Antibody substitutions against an Aeropyrum camini thioredoxin

A glutamate stands out on one helix of this target, a negative charge among proline, isoleucine and leucine neighbours. The protein is the thiol-disulfide isomerase and thioredoxin of Aeropyrum camini, and the binder is an antibody Fv. All structures and binding outcomes here are computed, and none has been measured.

Target sequence: MDGRMTKIVTAKDVKDVLRELDSSKKVVIDFWSPYCKPCEIIDKILLQLIESGECKDMTIIKVNAVETPEAILTFSVLGLPTLILYEDGKEKARFYGAKDVEEIKEMLKC

Starting Fv: VH: EVKLVESGGGLVKPGGSLKLSCTASGITLKYYAMSWVRQIPEKRLEWVASIKINGRTYYPDSVKGRFTISRDNVRNILYLQMSSLRSEDTALYYCARLTNDAYWGQGTLVTVSS VL: DIVMTQAAFSNPVTLGTSASISCRSTKSVYSFLGTIFLYWYLQKPGQSPQLLIYQGSKRASGVPDRFSSSGSGTDFTLRISRVEAEDVGVYYCAQLSVRSDTFGGGTKLEIK

Modelled complex:
């Protein structure tokens, strides 16, 4: 029985993000917007890595920056796309801008 | 109910140091960007320090190098270490969360005088 | 650095009438994806500041709808319809950004 899962959560406000930071060991915060073409590429790469099994045992929290602008100030987000890796409630890495699959795998420690 | 209570203000001579504390209840400080804002009596509010959720800190040029914001996540206390104090640092110092939902303490007075 | 400018006093108003408080900045207030990070705070006599308006035009919890904010770029106005005695105090505009926060000088609302 495989108890390892990666889940994808869509945040409706910043408190949803904070709740996951409290309850999950490995969290990836994915800041995006509908107007961000490079964000689509990042999201496809993330989904590919999850479906292939290369990235496991993490929570991916999608944050629409248009709908949750408080998160921009809270997490010091300067632009899109931005990925932020948290482990045990602490920020470990962040990437801004277009990234390829290998860069994302290295960041996420997959 | 959220409460922010500042302490550690007082009279200090120019060039001296003080450490302000802000004790928080009803809010867990490590999850928010927190700030210190000062107010000279009958005058404007001036932002002097922020600490972001990831621990990064920011200061205006007027206090950069002299003030350090920090927090103790275990005790839920926000700090402002002030050094090389000048007369223009005389003000009421507020601990605050500035964004919504916003919270401000009552302030602690720092007087820098010969 | 951005400078936020307000007149020190509003024109005195009669209770029940409207007041407007202007805030001007030396450069465009920080914005991101259509959100303007312009904020308004009220400091009532003897009290700490309290948030009225966030992110340009959104009212904070418990703030009545007679408070509204409009503007863009460098010119912003807080409007108070049907002014009440409890509205007395100093109104501050502010820009909050990733790296810094800047307050205006404050405008004292006066009642005739």
């Amino acid at each position: 029985m495989d108890g390892r899962m990666t889940k994808i959560v869509t945040a409706k406000d910043v408190k949803d993000v904070l709740r996951e930071l409290d309850s999950s060991k490995k969290v990836v915060i994915d800041f995006w917007s509908p107007y961000c073409k490079p964000c689509e590429i990042i999201d496809k790469i993330l989904l590919q890595l999850i479906e292939s099994g290369e990235c496991k045992d993490m929570t991916i929290i999608k944050v629409n920056a248009v709908e949750t602008p408080e998160a921009i100030l809270t997490f010091s987000v300067l632009g899109l796309p931005t990925l932020i890796l948290y482990e045990d409630g602490k920020e470990k890495a962040r990437f801004y801008g277009a990234k390829d699959v290998e860069e994302i795998k290295e960041m996420l420690k997959c | 109910e959220v409460k922010l209570v500042e302490s550690g203000g007082g009279l200090v001579k120019p060039g001296g140091s003080l450490k302000l504390s802000c004790t928080a209840s009803g809010i867990t400080l490590k999850y928010y960007a927190m700030s210190w804002v000062r107010q000279i009596p009958e005058k404007r509010l001036e932002w002097v320090a922020s600490i972001k959720i990831n621990g990064r800190t920011y200061y205006p040029d007027s206090v950069k190098g002299r003030f350090t914001i920090s927090r103790d996540n275990v005790r839920n206390i926000l700090y402002l270490q002030m050094s090389s104090l000048r007369s223009e640092d005389t003000a009421l110092y507020y601990c605050a969360r500035l964004t919504n939902d916003a919270y401000w303490g009552q302030g602690t007075l720092v007087t820098v005088s010969s | 650095d951005i400078v936020m400018t307000q007149a020190a006093f509003s024109n005195p108003v009669t209770l029940g009438t409207s007041a407007s408080i202007s805030c001007r900045s030396t450069k465009s207030v920080y914005s991101f994806l259509g959100t303007i990070f312009l904020y308004w705070y009220l400091q009532k006599p003897g009290q700490s500041p309290q948030l009225l308006i966030y992110q340009g035009s959104k009212r904070a919890s418990g703030v009545p709808d007679r408070f509204s904010s409009s503007g863009s770029g460098t010119d912003f106005t807080l409007r108070i319809s049907r002014v009440e005695a409890e509205d007395v105090g100093v109104y501050y505009c502010a820009q909050l950004s990733v790296r810094s926060d800047t307050f205006g000088g404050g405008t004292k609302l006066e009642i005739k």

Numbering runs sequentially along each chain. Antibody residues are marked VH or VL, and unmarked residues belong to the target. Each round modifies the template, meaning the best design so far.

1. Aspartate goes in place of VH Tyr31, and tryptophan in place of VL Phe37. The CDR-H1 tyrosine lies against Leu18 and hydrogen-bonds to Asp22, while the CDR-L1 phenylalanine covers Pro69 and Leu73. The predicted effect is strongly negative, and the starting Fv remains the template. No reliable pose emerges, so charge repulsion and crowding by the larger ring are only possibilities.

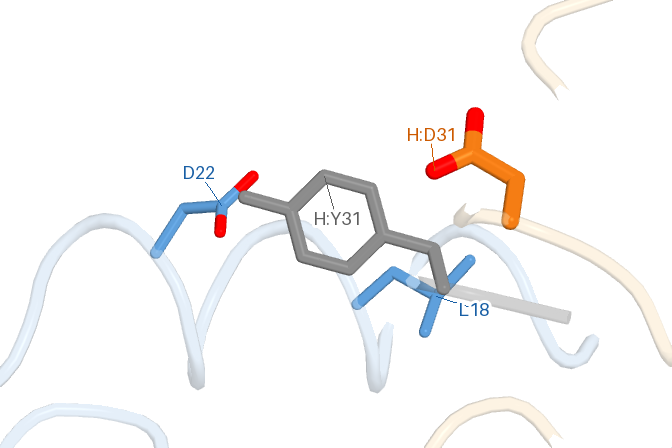
Aspartate in place of VH Tyr31 near Leu18 and Asp22, with the old side chain gray, the new one orange and target residues blue. Each close-up shows one of several predicted models, with close polar atoms joined by dashes; the text counts only contacts that most of the models share.

2. Alanine goes in place of both VL Leu33, which contacts Ala65, Val66 and Leu80, and VL Ser97, which grazes Leu73. The pair is predicted to be helpful and joins the template. VL Ala33 keeps Ala65 and Val66 but loses Leu80. Elsewhere, VH Lys52 gains a hydrogen bond to the Leu73 backbone, and VH Thr99 gains one to Glu70. Smaller side chains may let the Fv settle more favorably.

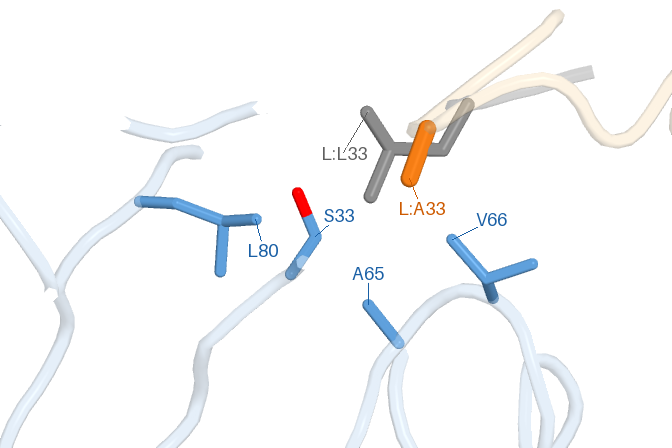
Alanine in place of VL Leu33, with target Ser33, Ala65, Val66 and Leu80.

3. This round puts asparagine in place of VH Thr99 and arginine in place of VL Phe32. The CDR-H3 threonine bonds to Glu70, and the CDR-L1 ring sits among Ala65, Ile72, Leu78, Gly79 and Leu80. The variant scores far below the template and cannot be placed with confidence. Putting a charge into that nonpolar patch is a plausible cause, though the asparagine may contribute.

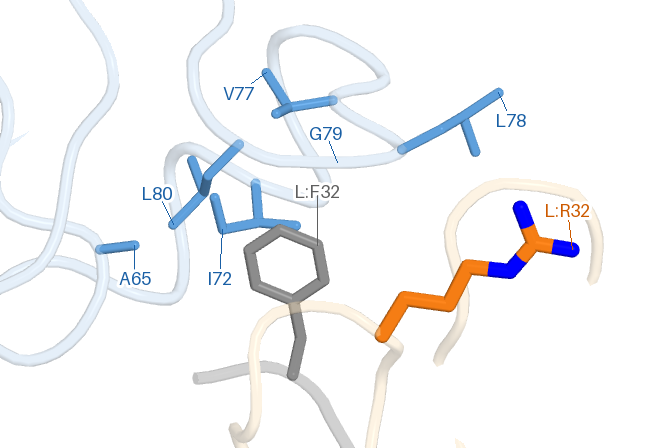
Arginine in place of VL Phe32, overlaid on the template's pose beside Ala65, Ile72, Leu78 and Leu80.

4. Tyrosine goes in place of both VL Phe32, on that same patch, and VL Leu96, a CDR-L3 residue just reaching Leu73. These substitutions are predicted to be very harmful. With no dependable pose, contacts cannot explain why. Burying a hydroxyl without a partner could be costly, as could fitting a ring into the leucine's space.

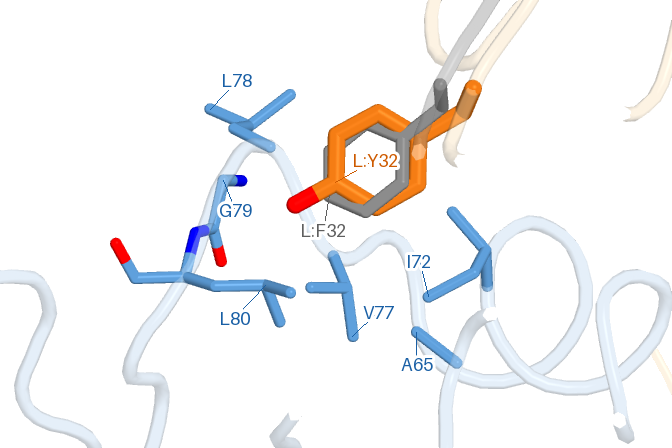
Tyrosine in place of VL Phe32, with Ala65, Ile72, Leu78 and Leu80.

5. Next come histidine in place of VH Lys30 and valine in place of VL Tyr30. The lysine brushes Asp22, and the tyrosine lightly touches Ile72, Leu73 and Val77. The modelled interaction gets much weaker. The Fv adopts a different pose, with VH His30 just reaching Tyr35 and VL Val30 making no consistent contact. One possibility is that the lost tyrosine supports the shape of CDR-L1.

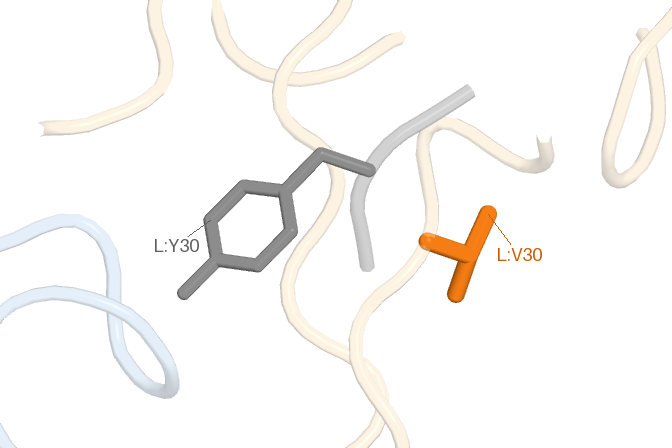
Valine in place of VL Tyr30, with the two binders superimposed.

6. Aspartate in place of VH Tyr31 is now paired with serine in place of VH Asn100. The tyrosine contacts Leu18 and Asp22, while the asparagine hardly reaches Glu70. The combination is predicted to boost binding and is carried forward. VH Ser100 hydrogen-bonds to Glu70, and VH Asp31 keeps the Leu18 contact despite the nearby negative charge of Asp22. The new bond may outweigh that repulsion. This also casts suspicion on the tryptophan in round 1, although the backgrounds differ.

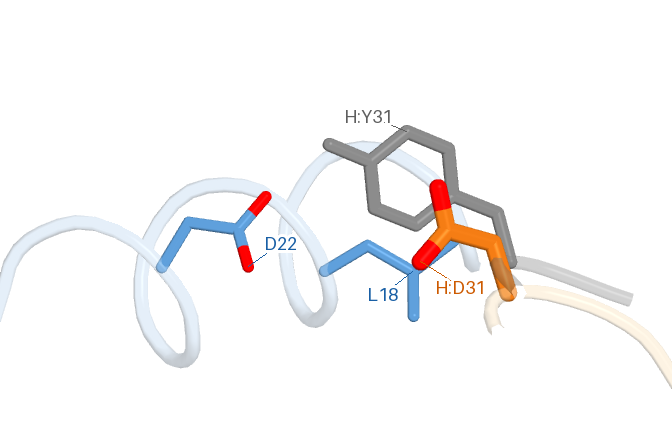
Aspartate in place of VH Tyr31, beside Leu18 and Asp22.

7. Leucine goes in place of both VH Ala33, which has no stable target contact, and VH Thr99, which hydrogen-bonds to Glu70. The variant scores above the template and replaces it. VH Leu33 reaches Leu73, and VH Leu99 rests against Glu70. New hydrogen bonds link the VH Ser100 backbone to Glu70 and VH Tyr58 to Ser76. These gains apparently outweigh several costs, including the lost salt bridge from VH Arg97 to Glu70 and the approach of VH Asp101 to that glutamate.

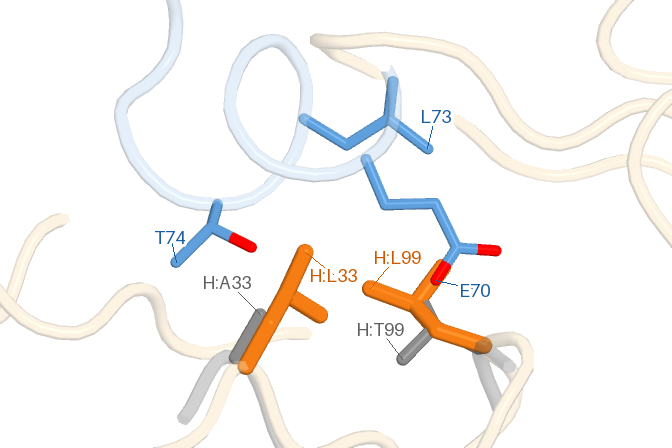
Leucine in place of VH Thr99 and VH Ala33, with Glu70, Leu73 and Thr74.

8. Here lysine goes in place of VH Leu99 and arginine in place of VH Ser100, changing a packing partner and a hydrogen-bonding partner of Glu70. The pair is predicted to diminish binding sharply. VH Lys99 forms a salt bridge with Glu70 and bonds to Thr74, and VH Arg97 regains its bridge. However, Glu70 loses its hydrogen bonds from VH position 100 and VL Tyr39. Added charge seems a poor exchange for well-placed neutral donors.

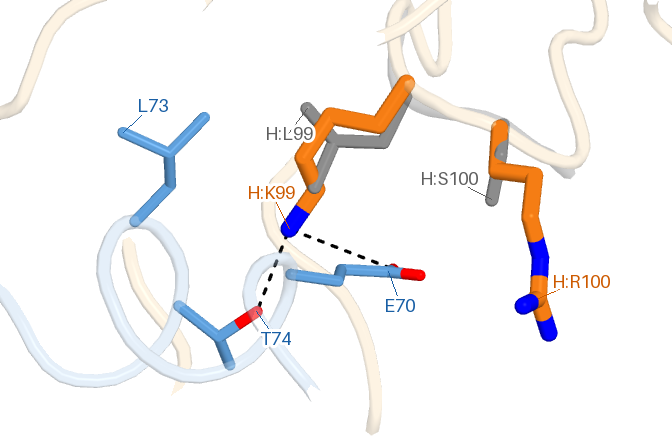
Lysine in place of VH Leu99 and arginine in place of VH Ser100, with Glu70, Leu73 and Thr74.

9. Isoleucine goes in place of VH Asp31, which sits by Leu18 and Asp22, and lysine in place of VH Ser100, which bonds to Glu70. The predicted effect is negative. VH Ile31 keeps Leu18 without the charge repulsion, while VH Lys100 bridges to Asp13 and retains the backbone bond to Glu70. Losing the serine's side-chain bond may cost more than these changes return.

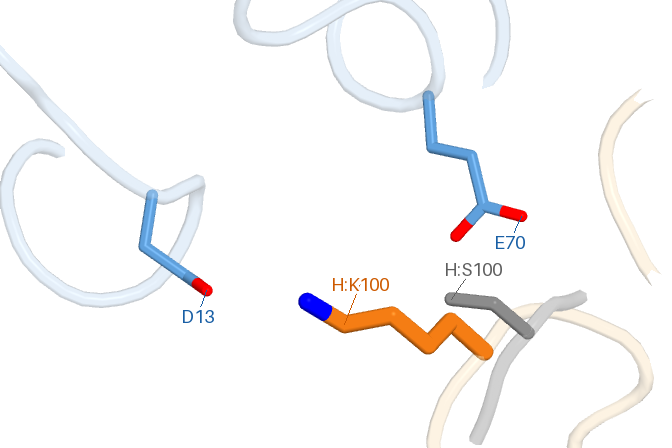
Lysine in place of VH Ser100, with Asp13 and Glu70.

10. The substitutions are aspartate in place of VH Leu99, which lies against Glu70, and glutamine in place of VL Phe37, which covers Pro69 and Leu73. This design scores far below the template. VH Asp99 sets acid beside acid, the VH Ser100 backbone bond disappears, and VL Gln37 only skims Leu73. Repulsion and lost nonpolar packing probably both contribute.

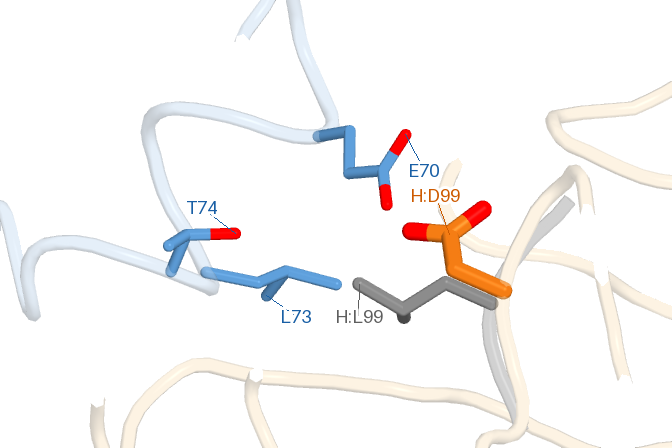
Aspartate in place of VH Leu99, with Glu70, Leu73 and Thr74.

11. Lysine goes in place of both VH Tyr58, a hydrogen-bond partner of Ser76, and VL Thr35, which touches Pro69. The modelled interaction gets weaker. VL Lys35 contacts Val66 as well as Pro69, but VH Lys58 finds no lasting partner. VH Lys52 switches from the Leu73 backbone to Ser76, so a thinner hydrogen-bond network may be responsible.

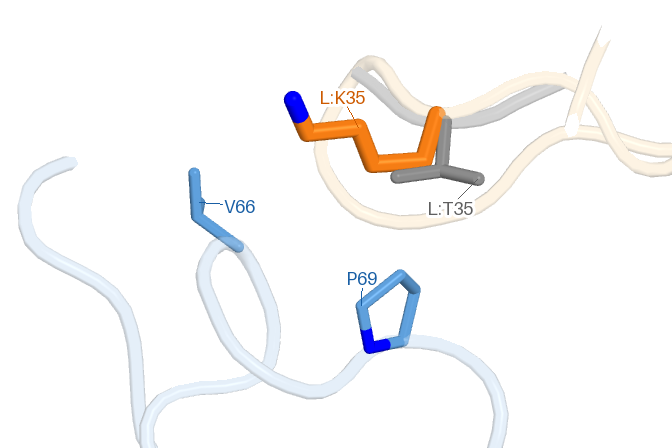
Lysine in place of VL Thr35, with Val66 and Pro69.

12. Valine in place of VH Ile53 accompanies aspartate in place of VH Leu99. The CDR-H2 isoleucine rests on Thr74 and Phe75, and the leucine on Glu70. Together they are predicted to be harmful. VH Val53 trades Phe75 for Leu18, and Glu70 loses its bonds to VL Tyr39 and the VH Ser100 backbone. As in round 10, the neighbouring acid probably disturbs the glutamate.

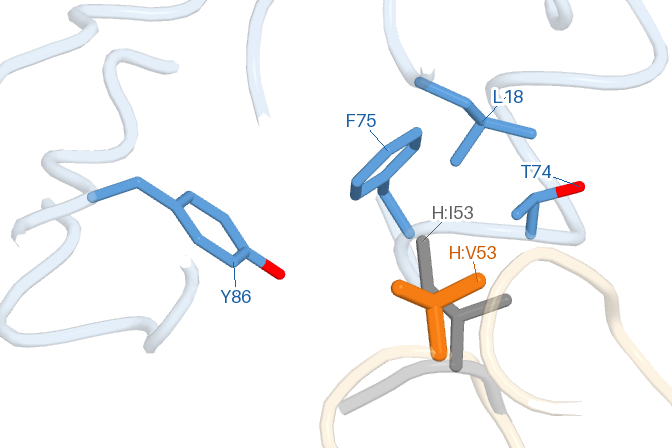
Valine in place of VH Ile53, with Leu18, Thr74, Phe75 and Tyr86.

13. This round has tryptophan in place of VH Leu99, next to Glu70, and leucine in place of VL Phe37, over Pro69 and Leu73. The predicted effect is strongly negative, and the pose is too uncertain to interpret. The indole may be too bulky to fit against the helix.

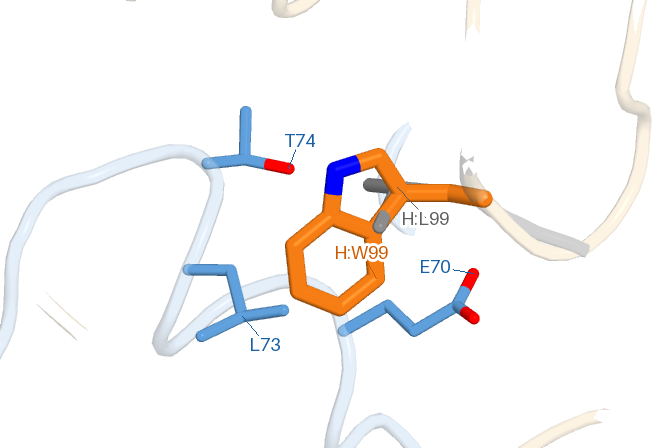
Tryptophan in place of VH Leu99, overlaid on the template's pose beside Glu70, Leu73 and Thr74.

14. Methionine goes in place of VH Leu99 at Glu70, again with leucine in place of VL Phe37 at Pro69 and Leu73. The variant scores below the template. VH Met99 reaches both Glu70 and Leu73, but VL Leu37 loses Pro69, which may explain the decline. Only VH position 99 differs from round 13, so methionine is better tolerated than tryptophan in this modelled background.

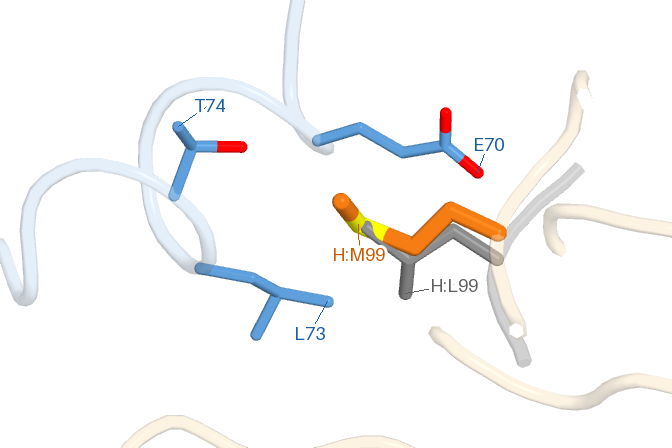
Methionine in place of VH Leu99, with Glu70, Leu73 and Thr74.

15. Tyrosine goes in place of VH Ile53, which contacts Thr74 and Phe75, and tryptophan in place of VL Val98, which contacts Ser76 and Leu78 from CDR-L3. The pair is predicted to diminish binding greatly. Both rings keep the old contacts and add others, including a hydrogen bond from VH Tyr53 to Tyr86. Yet VH Asp31 leaves Leu18 and VH Leu33 leaves Leu73, suggesting that the bulk pushes CDR-H1 away.

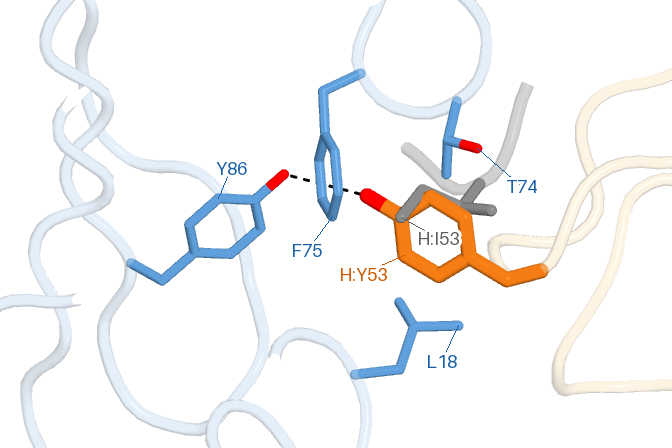
Tyrosine in place of VH Ile53, with Leu18, Thr74, Phe75 and Tyr86.

16. Phenylalanine goes in place of VH Tyr32, which grazes Lys15, with tryptophan again in place of VL Val98 at Ser76 and Leu78. The modelled interaction gets much weaker. VH Phe32 makes no persistent contact, and VL Trp98 retains only Leu78. The tryptophan is the common suspect in this round and the previous one, though it is never tested alone.

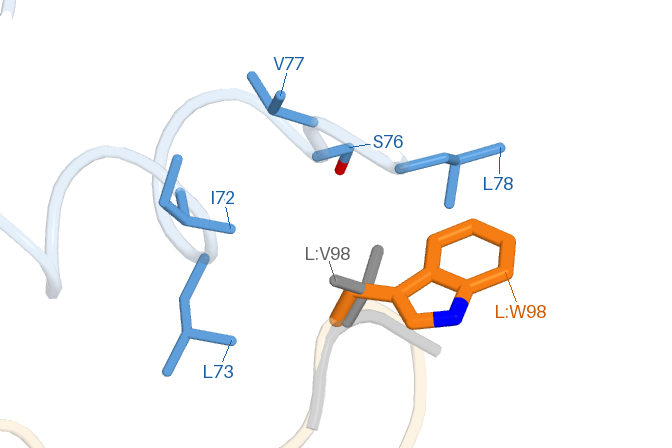
Tryptophan in place of VL Val98, with Ile72, Leu73, Ser76, Val77 and Leu78.

The best design is the template from round 7, which scores far above the start and has a confidently predicted interface. It carries VH Asp31, VH Leu33, VH Leu99, VH Ser100, VL Ala33 and VL Ala97.

Final Fv: VH: EVKLVESGGGLVKPGGSLKLSCTASGITLKDYLMSWVRQIPEKRLEWVASIKINGRTYYPDSVKGRFTISRDNVRNILYLQMSSLRSEDTALYYCARLLSDAYWGQGTLVTVSS VL: DIVMTQAAFSNPVTLGTSASISCRSTKSVYSFAGTIFLYWYLQKPGQSPQLLIYQGSKRASGVPDRFSSSGSGTDFTLRISRVEAEDVGVYYCAQLAVRSDTFGGGTKLEIK

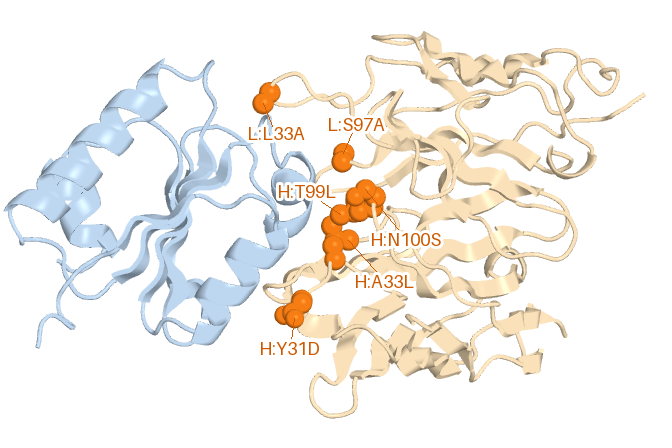
The final complex, with the target pale blue, the binder pale orange and side chains that differ from the start as orange spheres.

Because the substitutions come in pairs, preferences at single positions are inferences. Around Glu70, the predictions favor neutral hydrogen-bond donors, VH Ser100 and VL Tyr39, with VH Leu99 alongside. They favor nonpolar cover nearby: VL Phe32 on the patch around Ile72 and Leu80, VL Phe37 and VH Leu33 on Leu73, VH Ile53 on Thr74 and Phe75, and compact VL Val98 on Leu78. A small residue suits VL position 33, while VH Lys52 and VH Tyr58 supply hydrogen bonds to the Leu73 backbone and Ser76.

The predictions disfavor charged side chains at VH positions 99 and 100, replacing either VL phenylalanine, and tryptophan at VH position 99 or VL position 98. Extra salt bridges and larger contact surfaces bring no predicted benefit here when they displace existing hydrogen bonds and packing.